Editing a minibinder against a DUF2612 domain-containing protein

The starting design was an 87-residue helical minibinder with no reliable modelled position on its target, a DUF2612 domain-containing protein from Flavobacteriales. All structures, and whether binding rose or fell, came from computation and were never checked by experiment.

Target sequence: MEDSRKIIQDILVRKAGLKQDIFQDTKNHFERFKSHLMEEIGALRASVEDSRIRLHLEYKGEFQIQVYIGSDVLVFQMHTNVFKLPDEHPLWQTDYLKEDKSRGYFGIINIYNFLAESYLKNRSNDLGYLIGRVFVNKDEHFMVEGKGQLGFLFRDLTNSILTDPILTNIIHVSFSYALEFDLLAPPYEIVSKVTVLQMHEIEASSQMSTGKRLGFKFEAEDKDIF

Starting binder: MTFRERIREAYREVREEHGLPAVSDEAVELYAHSAELLAAGINDDQARLLLNRLNQIMAEGGISDEDRFFARLSARFFEAYLEAEDR

Each step edited the template, meaning the best design so far, and was compared with it. Residues numbered up to 87 below belong to the binder, and higher numbers to the target.

1. Changing leucine 38 to phenylalanine in helix 2 and leucine 50 to aspartate in helix 3 had a negative predicted effect. Neither template nor variant settled convincingly on the target, so contacts could not explain the result, and the pair was dropped.

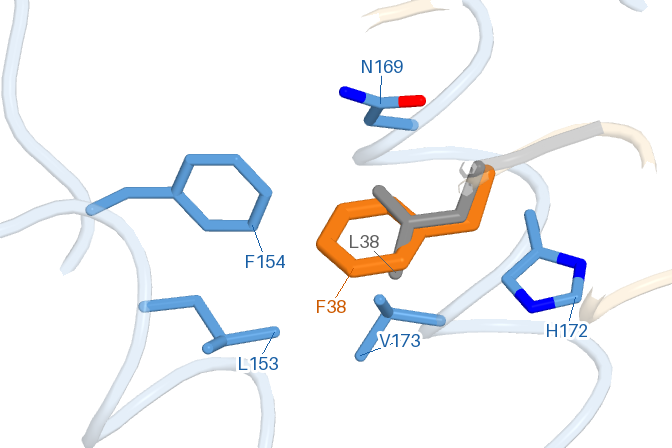
Leucine 38 to phenylalanine near Leu153, Phe154 and Asn169, with the old side chain gray, the new one orange and target residues blue. Here and below, any dashes link polar atoms that lie close in one sampled model; only those that persist from model to model count as bonds in the text.

2. With arginine 15 to glutamine, computed binding went down. This removed a positive charge from helix 1, but placement was uncertain before and after, leaving no interaction to blame. Arg15 stayed.

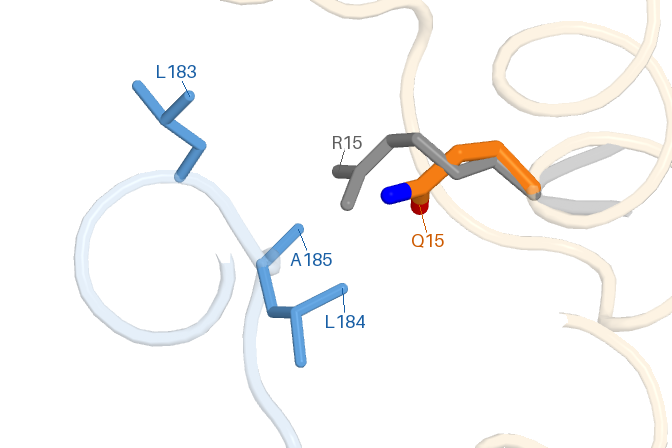
Arginine 15 to glutamine, with the target's Leu183, Leu184 and Ala185.

3. Arginine 53 to leucine in helix 3 came with phenylalanine 78 to leucine in helix 4, and the predicted effect was negative. A charge and an aromatic ring went together, again without a dependable pose to separate their roles. Neither edit was kept.

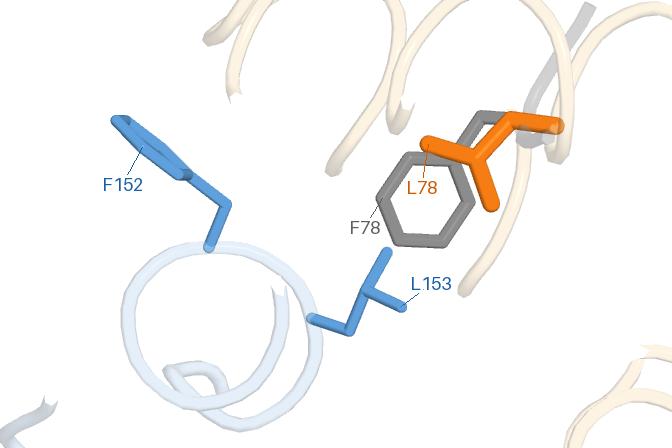
Phenylalanine 78 to leucine beside the target's Phe152 and Leu153.

4. Computed binding went up with leucine 54 to isoleucine in helix 3. The binder now took a defined position, with Ile54 resting against the target's Phe152. Both side chains are hydrophobic and equal in size, but isoleucine branches nearer the backbone, a shape that may have fitted the ring better. This became the template.

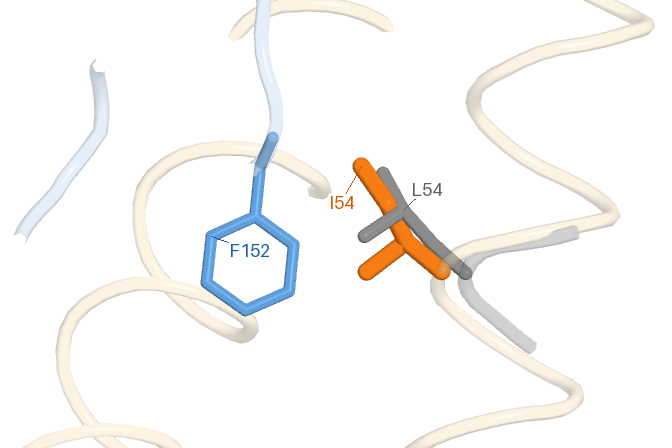
Leucine 54 to isoleucine beside the target's Phe152.

5. Leucine 38 to glutamine had a strongly negative predicted effect. In the template, Leu38 lay against the target's Leu153 and Phe154, whereas the variant could not be placed reliably. A polar amide was probably a poor partner for those greasy side chains, and leucine was retained.

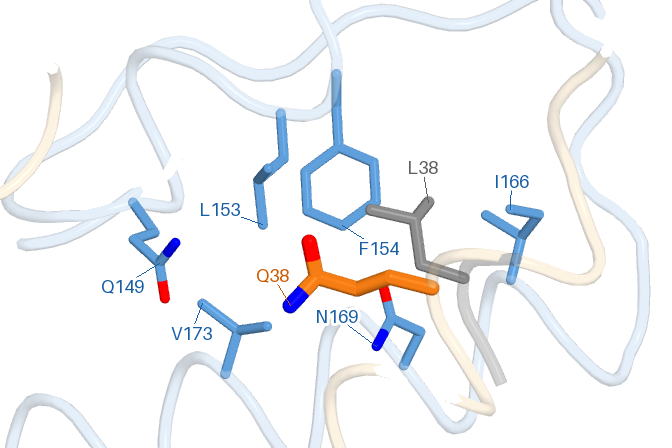
Leucine 38 to glutamine among the target's Leu153, Phe154 and Ile166.

6. After alanine 71 to valine in helix 4, computed binding went down sharply. Ala71 had nestled against Phe152, and with valine the binding position became uncertain. The target's ring may have left room for only a very small side chain, so alanine stayed.

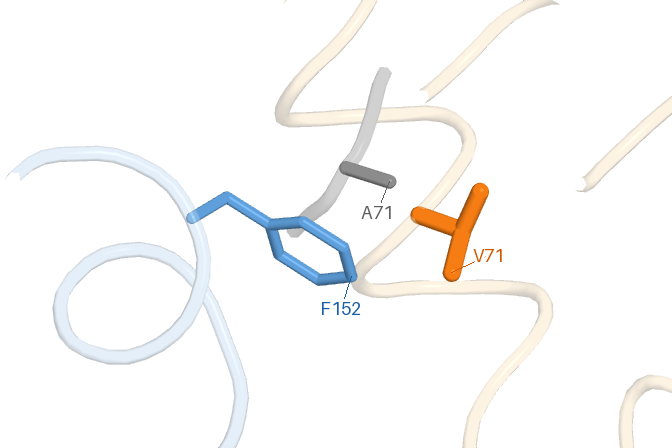
Alanine 71 to valine next to the target's Phe152.

7. For tyrosine 11 to phenylalanine in helix 1, together with arginine 53 to lysine, the predicted effect was strongly negative. Tyr11 had hydrogen-bonded to the target's Glu180, and Arg53 to the backbone of Arg155. Phenylalanine lacks the hydroxyl and lysine has a different reach, so either edit could have cost the variant its defined pose. Both were discarded.

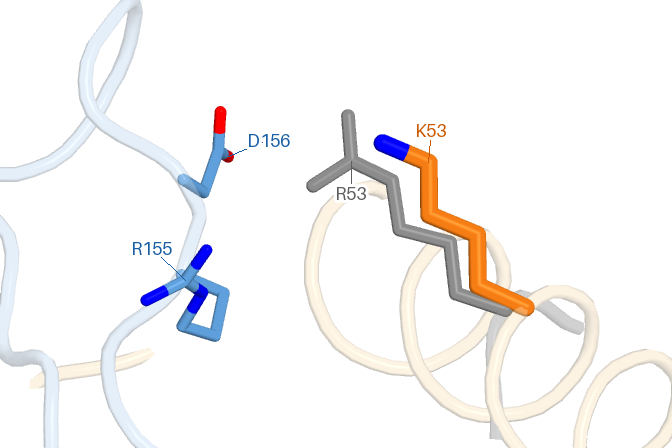
Arginine 53 to lysine near the target's Arg155 and Asp156.

8. Serine 34 to leucine, in helix 2, sent computed binding far down. Ser34 had hydrogen-bonded to the target's Asn169 through both backbone and side chain while touching His172. Leucine added bulk and removed the hydroxyl, and no trustworthy pose remained. The template was unchanged.

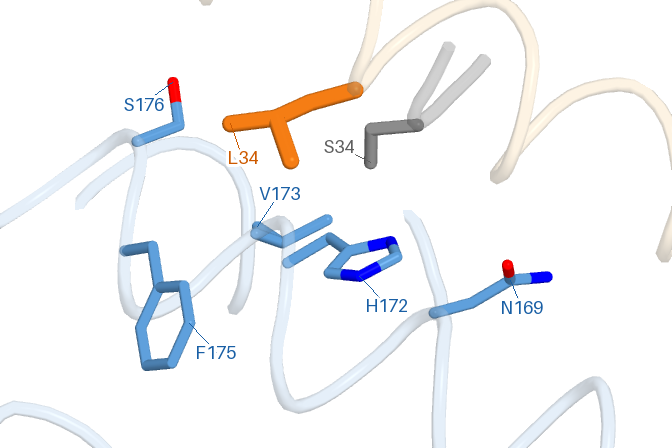
Serine 34 to leucine, with the target's Asn169, His172 and Val173.

9. The predicted effect of serine 34 to alanine was strongly negative. The binder again lacked a clear position. Since alanine is small, crowding could not account for both results at this site, and the missing hydroxyl, which had bonded to Asn169, was the likelier common cause. Serine was kept.

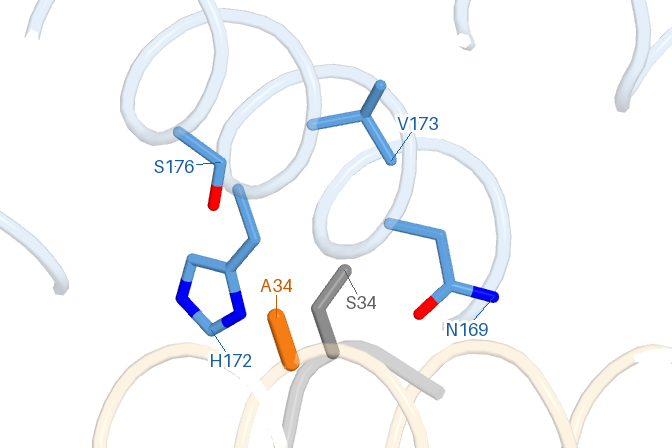
Serine 34 to alanine near the target's Asn169 and His172.

10. Phenylalanine 70 to tyrosine, in helix 4, had a positive predicted effect. The ring still lay against the target's Gly148, Gln149, Phe152 and Tyr177, though it no longer touched Leu184. No hydrogen bond appeared for the added hydroxyl, so the contacts did not explain the gain. Tyr70 joined Ile54 in the template.

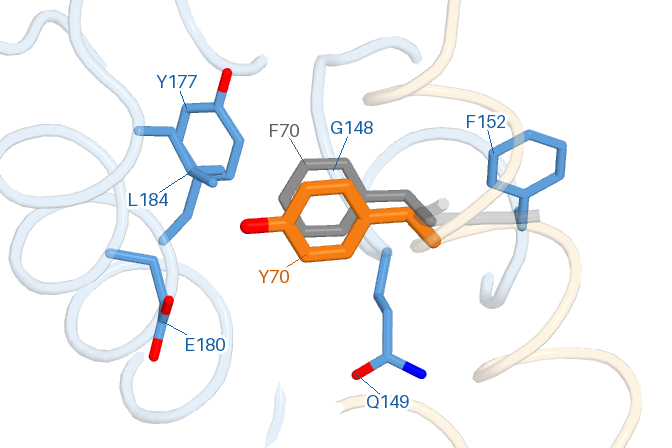
Phenylalanine 70 to tyrosine among the target's Gly148, Gln149, Phe152 and Tyr177.

11. With tyrosine 70 to arginine, computed binding went down steeply. The ring's packing around Phe152 and Tyr177 gave way to an uncertain pose. This partly aromatic surface had accommodated both phenylalanine and tyrosine, suggesting that it preferred a flat ring to a flexible, charged chain. Tyrosine remained.

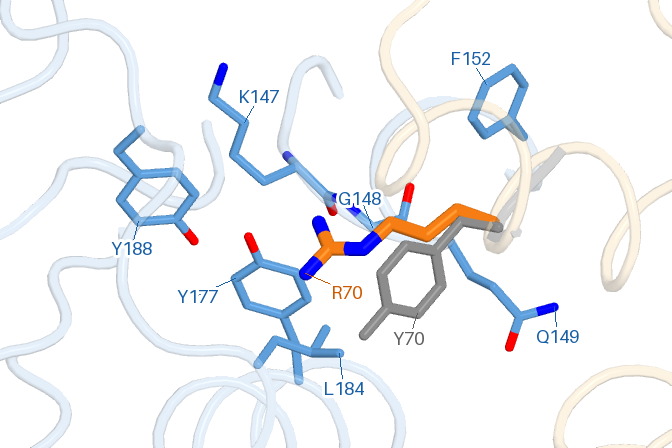
Tyrosine 70 to arginine near the target's Lys147, Phe152 and Tyr177.

12. Leucine 37 to glutamate, in helix 2, had a large negative predicted effect. Leu37 had covered the target's Pro165 and Thr168, while Glu37 instead hydrogen-bonded to His172. Leu38 gained contact with Asn169, but Ser34 lost its hold on Asn169 and His172. The new bond apparently did not repay the lost packing and the disturbance nearby, and the edit was dropped.

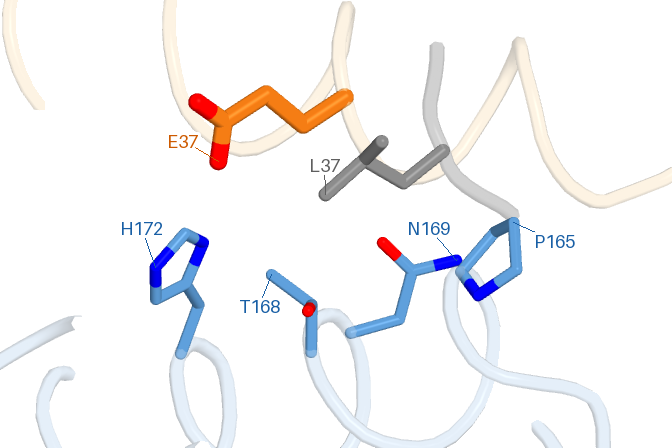
Leucine 37 to glutamate, with the target's Pro165, Thr168 and His172.

13. Computed binding went down heavily after tyrosine 31 to serine in helix 2. Tyr31 had both leaned on the target's Gln149 and hydrogen-bonded to it, and the variant had no dependable placement. Serine kept a hydroxyl but was probably too short to do either job, so tyrosine stayed.

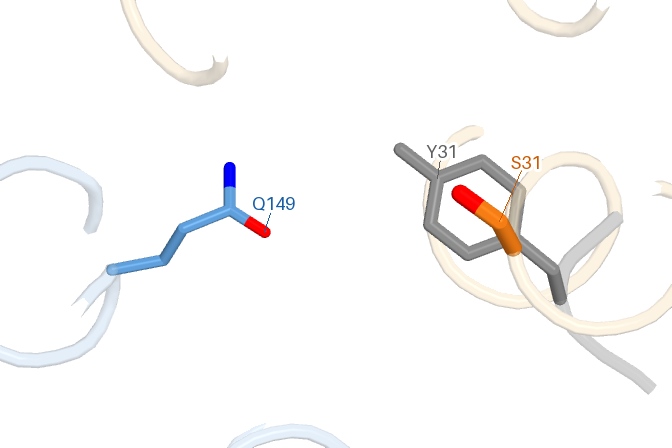
Tyrosine 31 to serine beside the target's Gln149.

14. Glutamine 46 to tyrosine and leucine 49 to arginine, both in helix 3, together had a positive predicted effect. Gln46 had hydrogen-bonded to the target's Asp156, Ser160 and the backbone of Asn159. Tyr46 instead bonded to the backbone of Leu153 and rested on Ile166. Leu49 had only grazed Asp156, whereas Arg49 formed a salt bridge with it and also touched Asn159. Elsewhere, Leu38 gained contacts with Asn169 and Val173, while Arg15 lost its salt bridge to Glu180 and Ser34 its bonds to Asn169. The added ring and the matched charge were both plausible contributors, and neither was tested alone. Both entered the template.

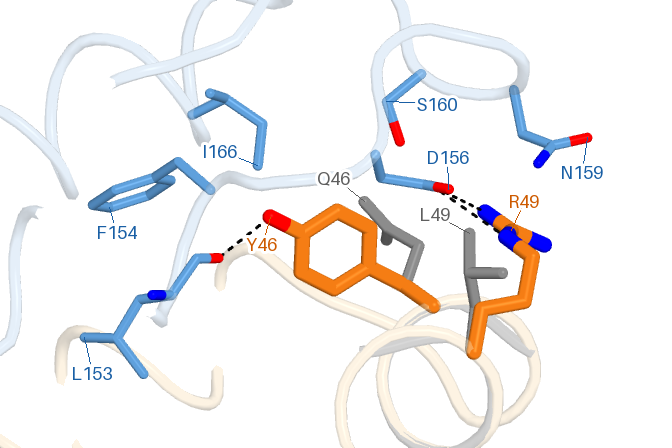
Glutamine 46 to tyrosine and leucine 49 to arginine near the target's Leu153, Asp156, Asn159 and Ile166.

15. With glycine 41 to glutamate, in helix 2, computed binding went up greatly. Gly41 had only brushed the target's Pro165, Ile166 and Asn169. Glu41 hydrogen-bonded to Thr163 and lay along Thr163, Pro165 and Ile166. The binder shifted, restoring the Arg15 salt bridge and Ser34's bonds to Asn169, while Leu38 let go of Asn169 and Val173. Glutamate probably filled a gap with its carbon stem while its tip found a polar partner, and it may also have steadied the helix. The edit was carried forward.

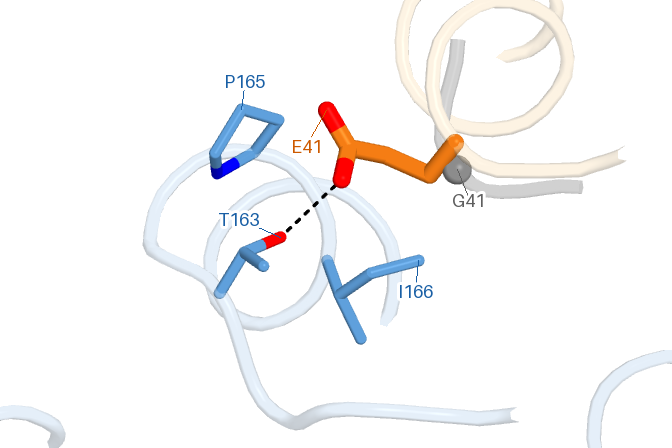
Glycine 41 to glutamate beside the target's Thr163, Pro165 and Ile166.

16. Serine 34 to leucine, made on this newer template, had a strongly negative predicted effect. Leu34 still touched His172 but lacked serine's hydrogen bonds to it and to Asn169. As the binder moved, Leu50 met Asp156 and Phe77 met Leu153, but Leu37 left Pro165 and Thr168, and Glu41 lost its bond to Thr163. Serine's hydroxyl seemed to help seat helix 2, and it was retained.

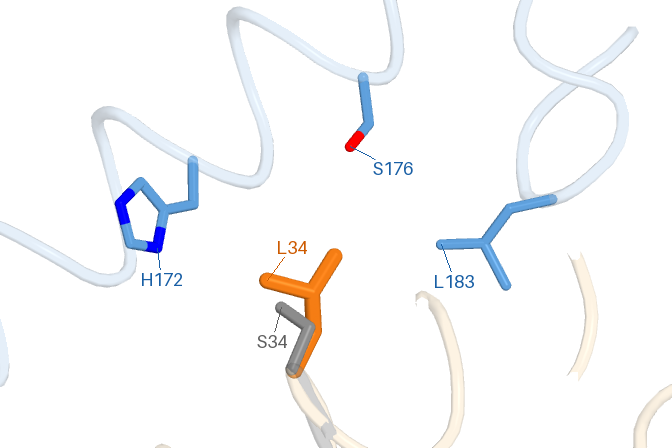
Serine 34 to leucine, with the target's His172, Ser176 and Leu183.

The best design overall came from step 15, with computed binding far above the start and a confidently modelled interface. It carried Glu41, Tyr46, Arg49, Ile54 and Tyr70.

Final binder: MTFRERIREAYREVREEHGLPAVSDEAVELYAHSAELLAAEINDDYARRLLNRINQIMAEGGISDEDRFYARLSARFFEAYLEAEDR

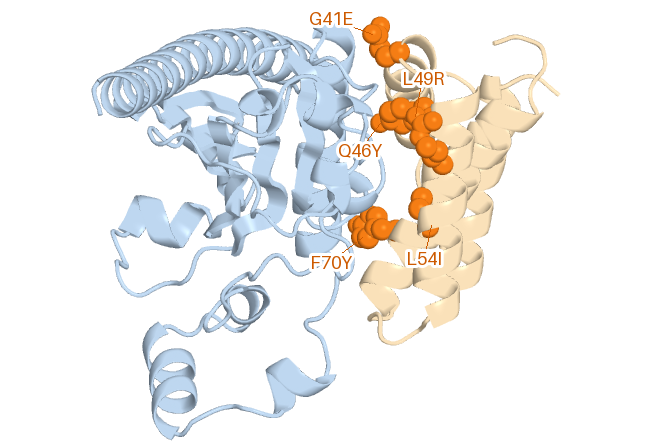
The whole final complex, with the target pale blue, the binder pale orange and side chains that differ from the start as orange spheres.

For this target, the predictions favored closely fitted hydrophobic packing around Phe152, Leu153 and Phe154. That meant isoleucine at binder position 54, a small alanine at 71, an aromatic ring at 70, preferably tyrosine, and leucine at 38, with Phe78 also resting on Leu153. Along helix 2 they favored a long tyrosine at 31 for Gln149, serine at 34 for Asn169 and His172, leucine at 37 over Pro165 and Thr168, and glutamate at 41 reaching Thr163.

Tyr46 and Arg49 were favored as a pair, engaging the Leu153 backbone and Asp156. The final model also held salt bridges from Arg15 to Glu180 and from Asp67 to Lys147, and hydrogen bonds from Glu66 to Tyr177 and from Ser74 to Gln149, although those at 66, 67 and 74 were never tested by an edit. The changes to avoid, by these predictions, were polar or charged replacements at 37, 38 and 70, extra bulk at 71, a short side chain at 31, and loss of the hydroxyl at 34.